How does a binder cover an exposed patch of nonpolar side chains while also satisfying the charges and bare backbone groups around it? That is the problem posed by this site on redox-active disulfide protein 2 from Bacteroidales, where methionines, an isoleucine and a proline-containing loop lie near aspartates and a lysine. The binder is a nanobody. Nothing here is measured at the bench: both the structures and the changes in binding are computed predictions.

Target sequence: MEIKVLGPGCAKCKSTYNVIEKVLKENDIDAKLTKVDDIMEMMNYNIMTSPAVVIDEVVKLKGKVPTESEVKELLGI

Starting nanobody: EVQLVESGGGLVQTGDSLRLSCAASGSTSDIYIMAWFRQAPGKQRELVARVRRGRSPDYADFAKVRFTISRDTAKQTVYLQMSSLRPEDTAVYYCAVNTESYLYWGQGTQVTVSS

Backbone model:
């Protein structure tokens, strides 16, 4: 499982990364979590809003910082 | 909202220099990335250079020696100084600005380098 947090590296992007990282750790989920600030990669997903969350090449969330509950829902847990 | 106005493109000869400008207006206080991209006919749009908040500029390999990106924070303007221009630099050059919440593009400015 690969999870990408897309955005320019702002506070919202960092918060999103941290919430996802916490949920993964607390639930012992083995996933590759990366920050992506590459504008071309955002364009390849047709993303114009940030932060965005992409899980296994599927855009799951755009334009907000998820709560822990929302992250669990996105992960199916 | 952010609006972008590009300028400085034109027709030049091999070996010439050219300076592109991109002025950002509107809600500019949350700009994190300002960048230049280019797109030649029949090719994919590619990064030329970018400036991220609090970091040194990044350049594509072809641009590292010949191009310089700079930013005037007071004017919220990003520049691309291009020197030793070659015909393969012919493209539409686009300004891109990534704010905290949204990615904006300029309309593009044509740069044409003749032999």
């Amino acid at each position: 499982m690969e999870i990408k947090v897309l955005g320019p590296g702002c506070a919202k992007c960092k918060s999103t990364y941290n919430v996802i990282e916490k949920v993964l750790k607390e639930n012992d989920i083995d996933a590759k979590l990366t920050k992506v600030d590459d504008i071309m990669e955002m364009m390849n997903y047709n993303i114009m809003t940030s932060p965005a969350v992409v899980i296994d090449e599927v855009v799951k969330l755009k334009g907000k910082v998820p709560t822990e509950s929302e992250v669990k829902e996105l992960l199916g847990i | 909202e952010v609006q972008l106005v590009e300028s400085g493109g034109g027709l030049v000869q091999t070996g010439d220099s050219l300076r592109l400008s991109c002025a950002a207006s509107g809600s500019t206080s949350d700009i994190y990335i300002m960048a230049w991209f280019r797109q030649a006919p029949g090719k994919q749009r590619e990064l030329v250079a970018r400036v991220r908040r609090g970091r040194s500029p990044d350049y594509a390999d072809f641009a590292k020696v010949r191009f310089t990106i700079s930013r005037d924070t007071a004017k919220q303007t990003v520049y691309l100084q291009m020197s030793s221009l070659r015909p393969e630099d012919t493209a539409v050059y686009y300004c891109a600005v990534n704010t905290e919440s949204y990615l904006y593009w300029g309309q593009g400015t044509q740069v044409t380098v003749s032999s």

Numbering is sequential along each chain, not by an antibody scheme. At the start, the binder's CDR1 rests on the target's P8–C10 loop, and two CDR2 arginines pair with target D37. CDR3 hydrogen-bonds to the backbone of target M48 and S50, while framework residues F37 and W105 together cover target I39, M40 and M43. Each trial mutates the parent, the best design so far, and is compared with it.

## Trial 1: Two neighbors in CDR3

S101→A/Y102→T is computed to be strongly unfavorable. In the parent, S101 makes a backbone hydrogen bond with target S50, and Y102 lies against target M48 and T49. The variant has no reliable predicted placement. Alanine can still make backbone bonds, so losing the aromatic ring is a plausible cause, though the pair cannot establish it.

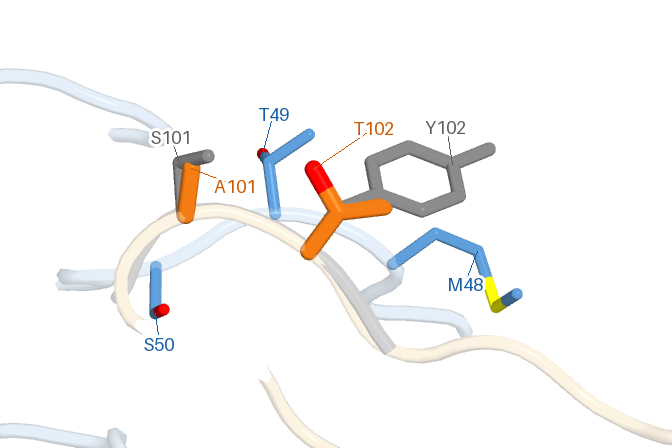
S101→A/Y102→T beside target M48, T49 and S50, with old side chains in gray, new ones in orange and target residues in blue. Each close-up shows one of several predicted models, with close polar atoms joined by dashes; the discussion ignores those that don't recur across predictions.

## Trial 2: Proline in CDR1

On its own, I33→P is computed to be highly unfavorable. The parent's isoleucine touches target P8, whereas the variant's contacts are uncertain. Proline offers less reach, restricts the backbone and removes an amide hydrogen, so it may disturb both the contact and the loop that presents it.

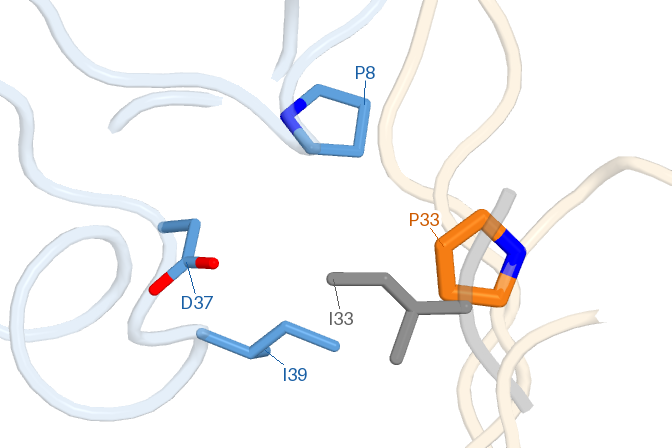
I33→P with target P8, D37 and I39.

## Trial 3: Moving a positive charge

I33→K/R52→Q is computed to be unfavorable by a wide margin. Lysine puts a charge where the binder meets nonpolar target P8, and neutral glutamine cannot reproduce the salt bridge from CDR2 to target D37. Either could explain why no convincing complex emerges.

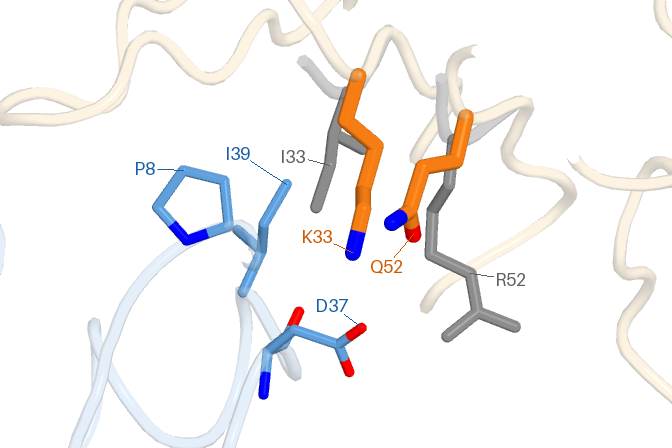
I33→K/R52→Q laid onto the parent's pose, near target P8, D37 and I39.

## Trial 4: Replacing two tyrosines

The pair Y32→L/Y102→W is computed to be unfavorable. Binder Y32 in CDR1 spreads across target P8, G9 and C10, and binder Y102 covers target M48 and T49. A flat ring may suit the shallow loop better than branched leucine, or tryptophan may fit poorly in CDR3. The variant's geometry is too uncertain to decide.

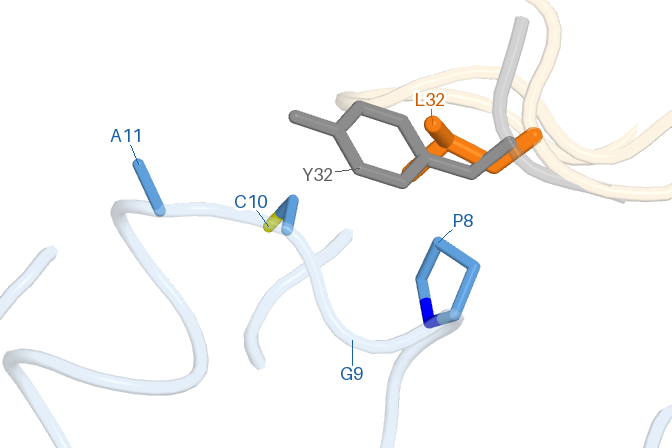
Y32→L against target P8, G9, C10 and A11.

## Trial 5: Nonpolar side chains in CDR3

N98→L/L103→M is computed to be roughly neutral, so the parent stays. Binder N98 touches only target P8, while leucine also reaches I39 and M42. Binder M103 keeps leucine's contacts with target I39, M43 and M48, including the backbone bond to M48, and adds M42. However, binder Y32 loses target G9 and binder Y102 loses target M48, so gains and losses may cancel.

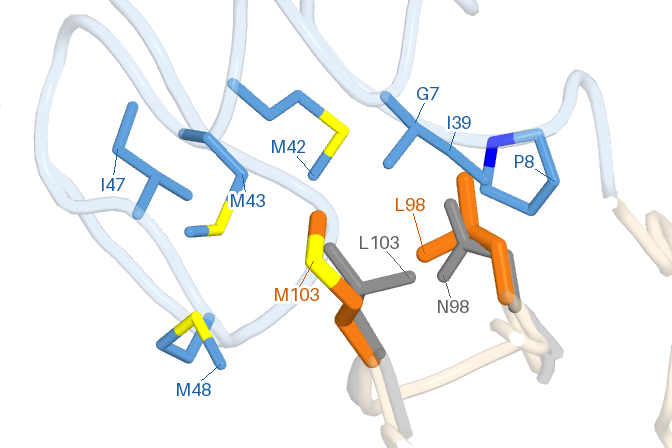
N98→L/L103→M among target P8, I39, M42, M43 and M48.

## Trial 6: Small hydroxyl side chains

Together, R50→S/L103→T are computed to be strongly unfavorable. Serine gives up the salt bridge from binder R50 in CDR2 to target D37. Threonine offers less nonpolar surface than leucine to target I39, M43 and M48. No dependable pose is found, and the two effects cannot be separated.

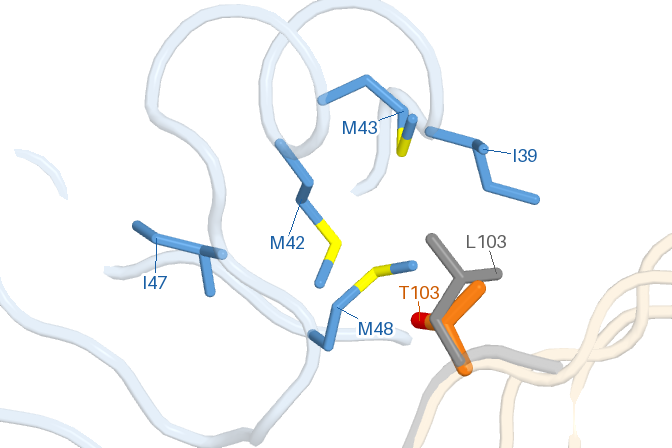
L103→T superimposed on the parent's pose, with target I39, M42, M43 and M48.

## Trial 7: Tyrosine at position 98

The single mutation N98→Y is computed to be very unfavorable. The parent's small asparagine sits against target P8, but the tyrosine variant cannot be placed with confidence. Perhaps the rigid ring and its terminal hydroxyl do not match the available space.

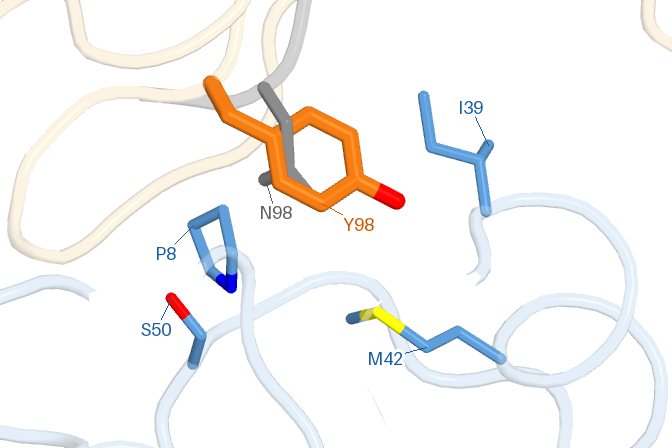
N98→Y near target P8, I39, M42 and S50.

## Trial 8: Smaller residues in two loops

For Y32→S/S101→A/Y102→P, the effect is computed to be strongly unfavorable. The binder loses one ring from the target's P8–C10 loop and another from target M48 and T49. Proline may also distort the CDR3 backbone that pairs with the target. Without a trustworthy complex, these remain possibilities.

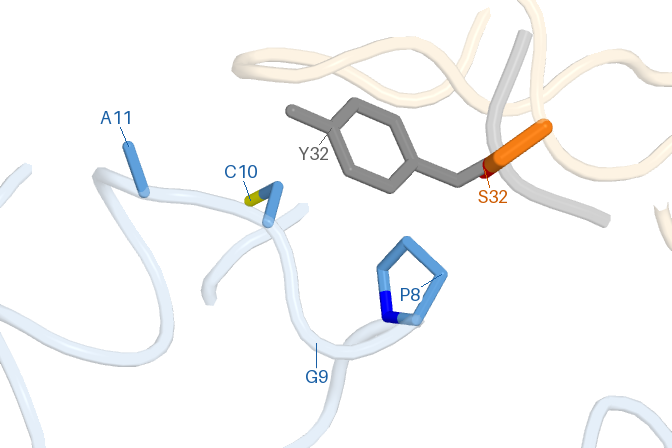
Y32→S beside target P8, G9, C10 and A11.

## Trial 9: Basic side chains

R50→K/L103→R is computed to be highly unfavorable. Lysine keeps the charge facing target D37 but lacks arginine's broad hydrogen-bonding group. Arginine at binder position 103 brings a charge to target I39, M43 and M48, where shedding water would probably be costly. The new contacts are unresolved.

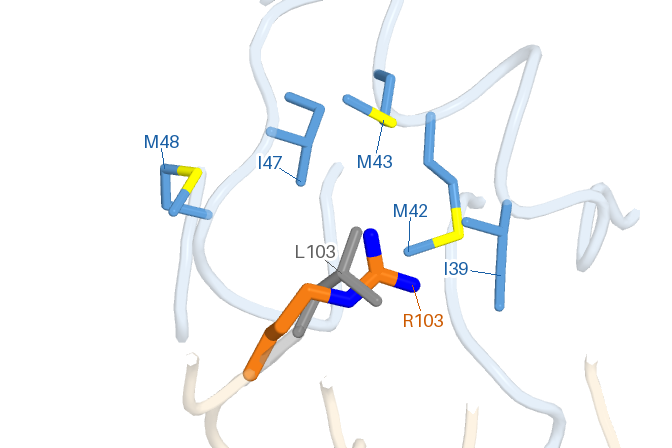
L103→R with target I39, M42, M43 and M48.

## Trial 10: Positions 52 and 98

R52→N/N98→L is computed to be favorable, and this variant replaces the starting design as parent. Binder L98 extends beyond target P8 to I39 and M42, matching nonpolar surface with nonpolar surface. Binder N52 only grazes target D37, giving up the salt bridge, and binder Y32 loses target G9. The added packing is an appealing explanation, but the same leucine gives no net gain alongside L103→M, so its own contribution is unsettled.

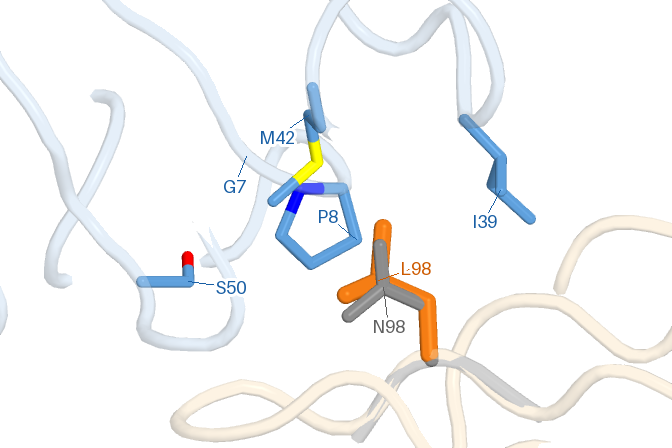
N98→L among target G7, P8, I39, M42 and S50.

## Trial 11: The end of CDR1

A35→N is computed to be strongly unfavorable. Binder A35 only brushes target I39, yet replacing it leaves no well-defined complex. A larger, polar amide may crowd this nonpolar spot or disturb the nanobody's own packing. A lightly contacting residue is not necessarily free to change.

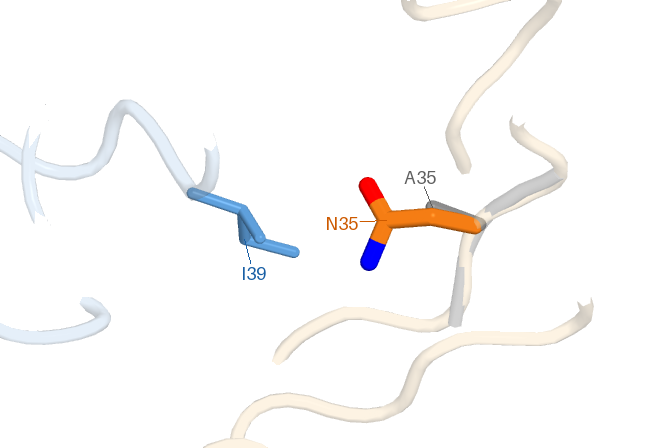
A35→N overlaid on the parent's pose, next to target I39.

## Trial 12: Positions 50 and 98

The combination R50→L/L98→Y is computed to be very unfavorable. The parent's R50 holds target D37 by both a salt bridge and a hydrogen bond to its backbone, and a leucine side chain can make neither. Tyrosine replaces the leucine lying against target P8, I39 and M42, echoing trial 7. Both are suspects, since the variant yields no reliable contacts.

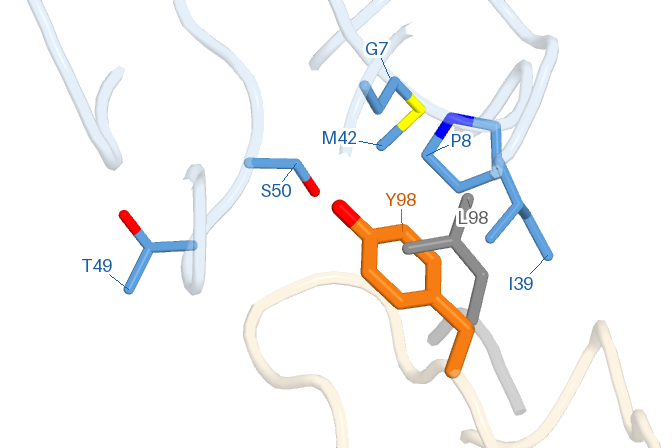
L98→Y with target P8, I39, M42, T49 and S50.

## Trial 13: Tryptophan at position 98

L98→W is computed to be favorable and is carried forward. Tryptophan keeps leucine's contacts with target P8, I39 and M42, adds target G7, D37 and S50, and hydrogen-bonds to that serine. Binder L103 also gains target M42. Tyrosine's result is therefore unlikely to reflect bulk alone: ring shape and the position of the hydrogen-bond donor probably matter.

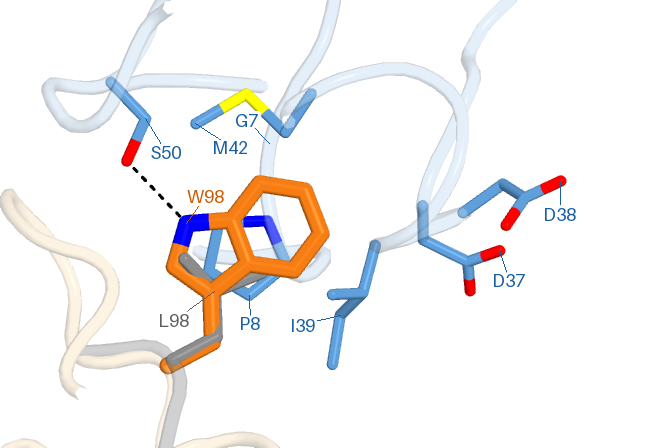
L98→W surrounded by target G7, P8, D37, I39, M42 and S50.

## Trial 14: Histidine in CDR2

By itself, R55→H is computed to be strongly unfavorable. In this parent, which lacks R52, binder R55 forms a salt bridge with target D37. Histidine is shorter and mostly uncharged, so it probably cannot maintain that pairing, and the binder's placement becomes uncertain.

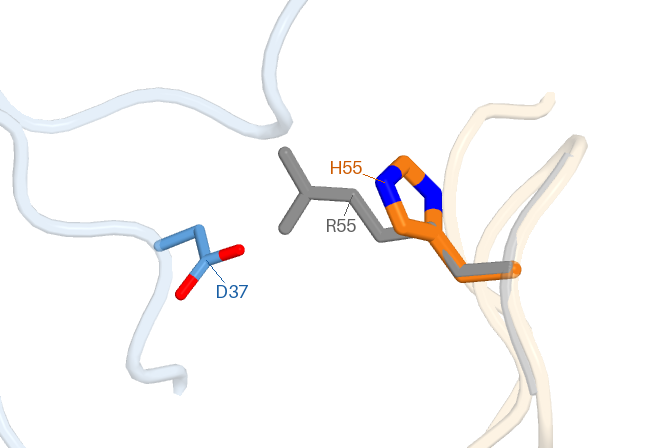
R55→H laid onto the parent's pose, near target D37.

## Trial 15: Acidic side chains

D58→E/S101→D is computed to be favorable, and both mutations enter the parent. Binder D101 preserves serine's backbone bond with target S50 and adds a salt bridge to target K12. Position 58 in CDR2 has no persistent target contact before or after. The new charge pair is the likelier cause, although it is not tested alone.

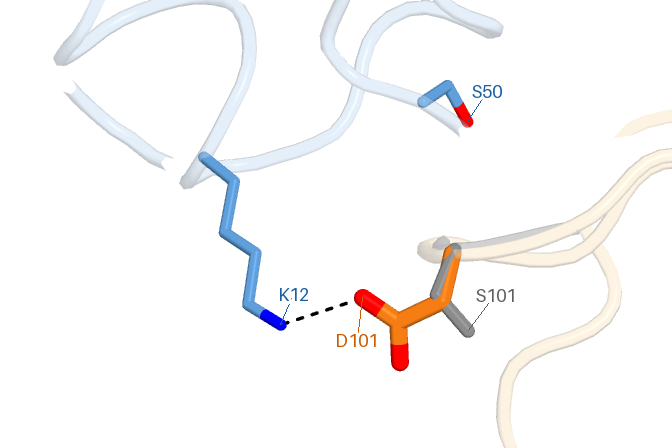
S101→D beside target K12 and S50.

## Trial 16: Changes across CDR1 and CDR2

The triple mutation D30→N/N52→R/S56→P is computed to be favorable, giving a new parent. Restored binder R52 turns a glancing contact with target D37 into a salt bridge, while binder R55 loses its own, suggesting that these arginines can fill a similar role. Binder L103 gains packing against target M48. Binder positions 30 and 56 make no lasting target contact in either form, though indirect effects cannot be excluded.

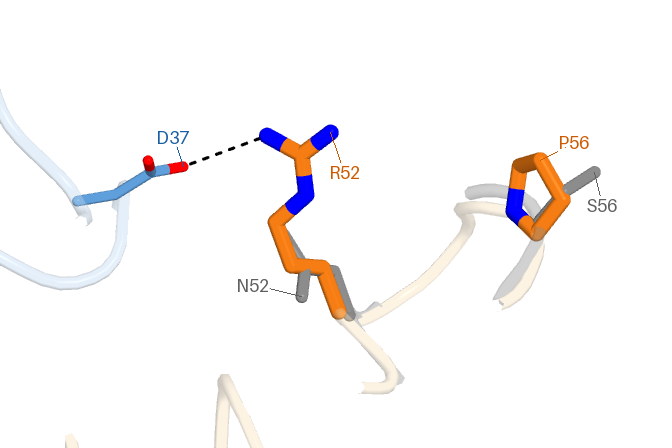
N52→R/S56→P with target D37.

## Trial 17: Tyrosine at position 50

R50→Y is computed to be highly unfavorable. The parent's arginine engages both the carboxylate and the backbone of target D37, whereas the variant has no credible pose. Tyrosine can donate a hydrogen bond but carries no positive charge. This isolated mutation suggests that arginine's charge or shape matters even with binder R52 present.

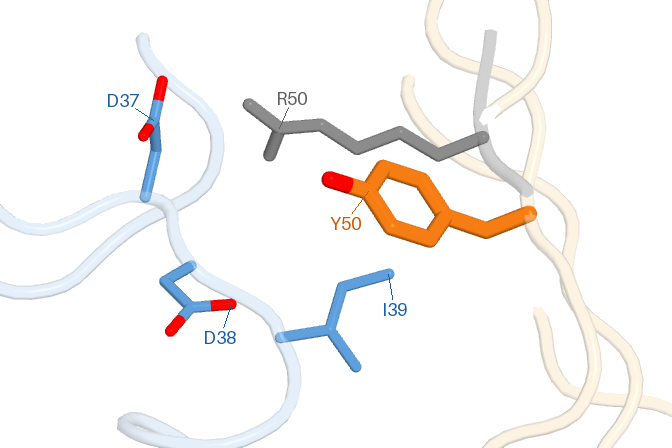
R50→Y near target D37, D38 and I39.

## Trial 18: Positions 50 and 102

R50→L/Y102→W is computed to be strongly unfavorable, leaving the parent unchanged. Leucine removes a charged partner for target D37, and tryptophan enlarges the ring over target M48 and T49. The resulting contacts are uncertain. Trial 17 makes the lost arginine a likely contributor, without clearing the tryptophan.

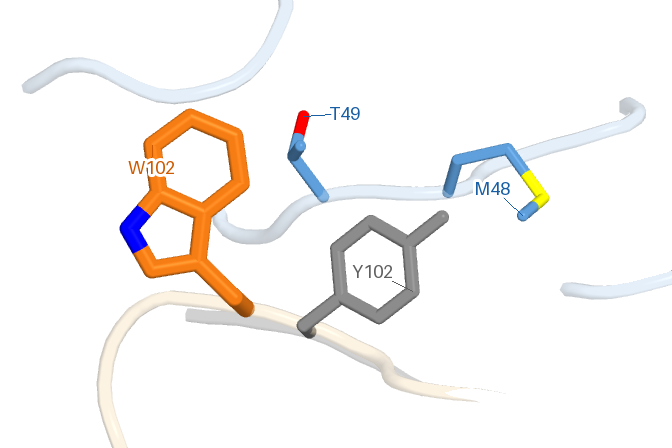
Y102→W against target M48 and T49.

## The resulting design

The best design is the parent established in trial 16, computed to be far more favorable than the start. It carries D30→N/S56→P/D58→E/N98→W/S101→D, with position 52 back at its original arginine.

Final nanobody: EVQLVESGGGLVQTGDSLRLSCAASGSTSNIYIMAWFRQAPGKQRELVARVRRGRPPEYADFAKVRFTISRDTAKQTVYLQMSSLRPEDTAVYYCAVWTEDYLYWGQGTQVTVSS

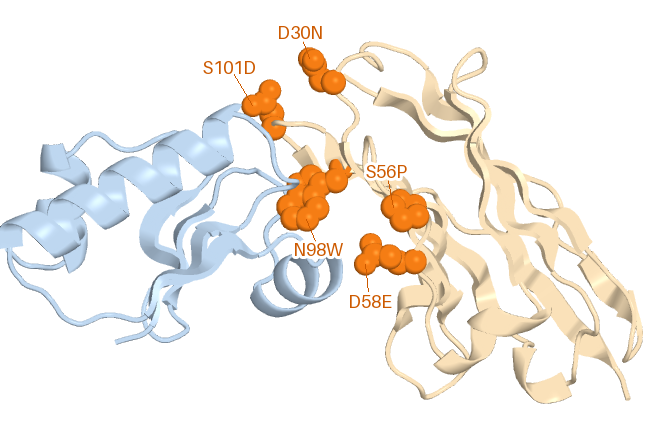
The whole final complex, with the target in pale blue, the binder in pale orange and side chains that differ from the start as orange spheres.

## What this target wants

The predictions favor broad nonpolar coverage with matched charges at its edges. At binder position 98 they prefer tryptophan, which spans target P8, I39 and M42 and hydrogen-bonds to target S50. Binder L103, F37 and W105 cover target I39 and the surrounding methionines. Binder Y32 and I33 lie on the target's proline loop, and binder Y102 on target M48 and T49, although neither tyrosine is tested alone.

On the polar side, the predictions favor arginine at binder position 50, supported by another at 52 or 55, facing target D37. They also appear to favor aspartate at binder position 101 facing target K12, with the CDR3 backbone bonds to target M48 and S50 preserved.

Single mutations argue against proline at binder position 33, asparagine at 35, tyrosine at 50 or 98, and histidine at 55 while that position pairs with target D37. With less certainty, combined mutations argue against removing the rings at binder positions 32 and 102 or placing polar or charged side chains at 33 and 103.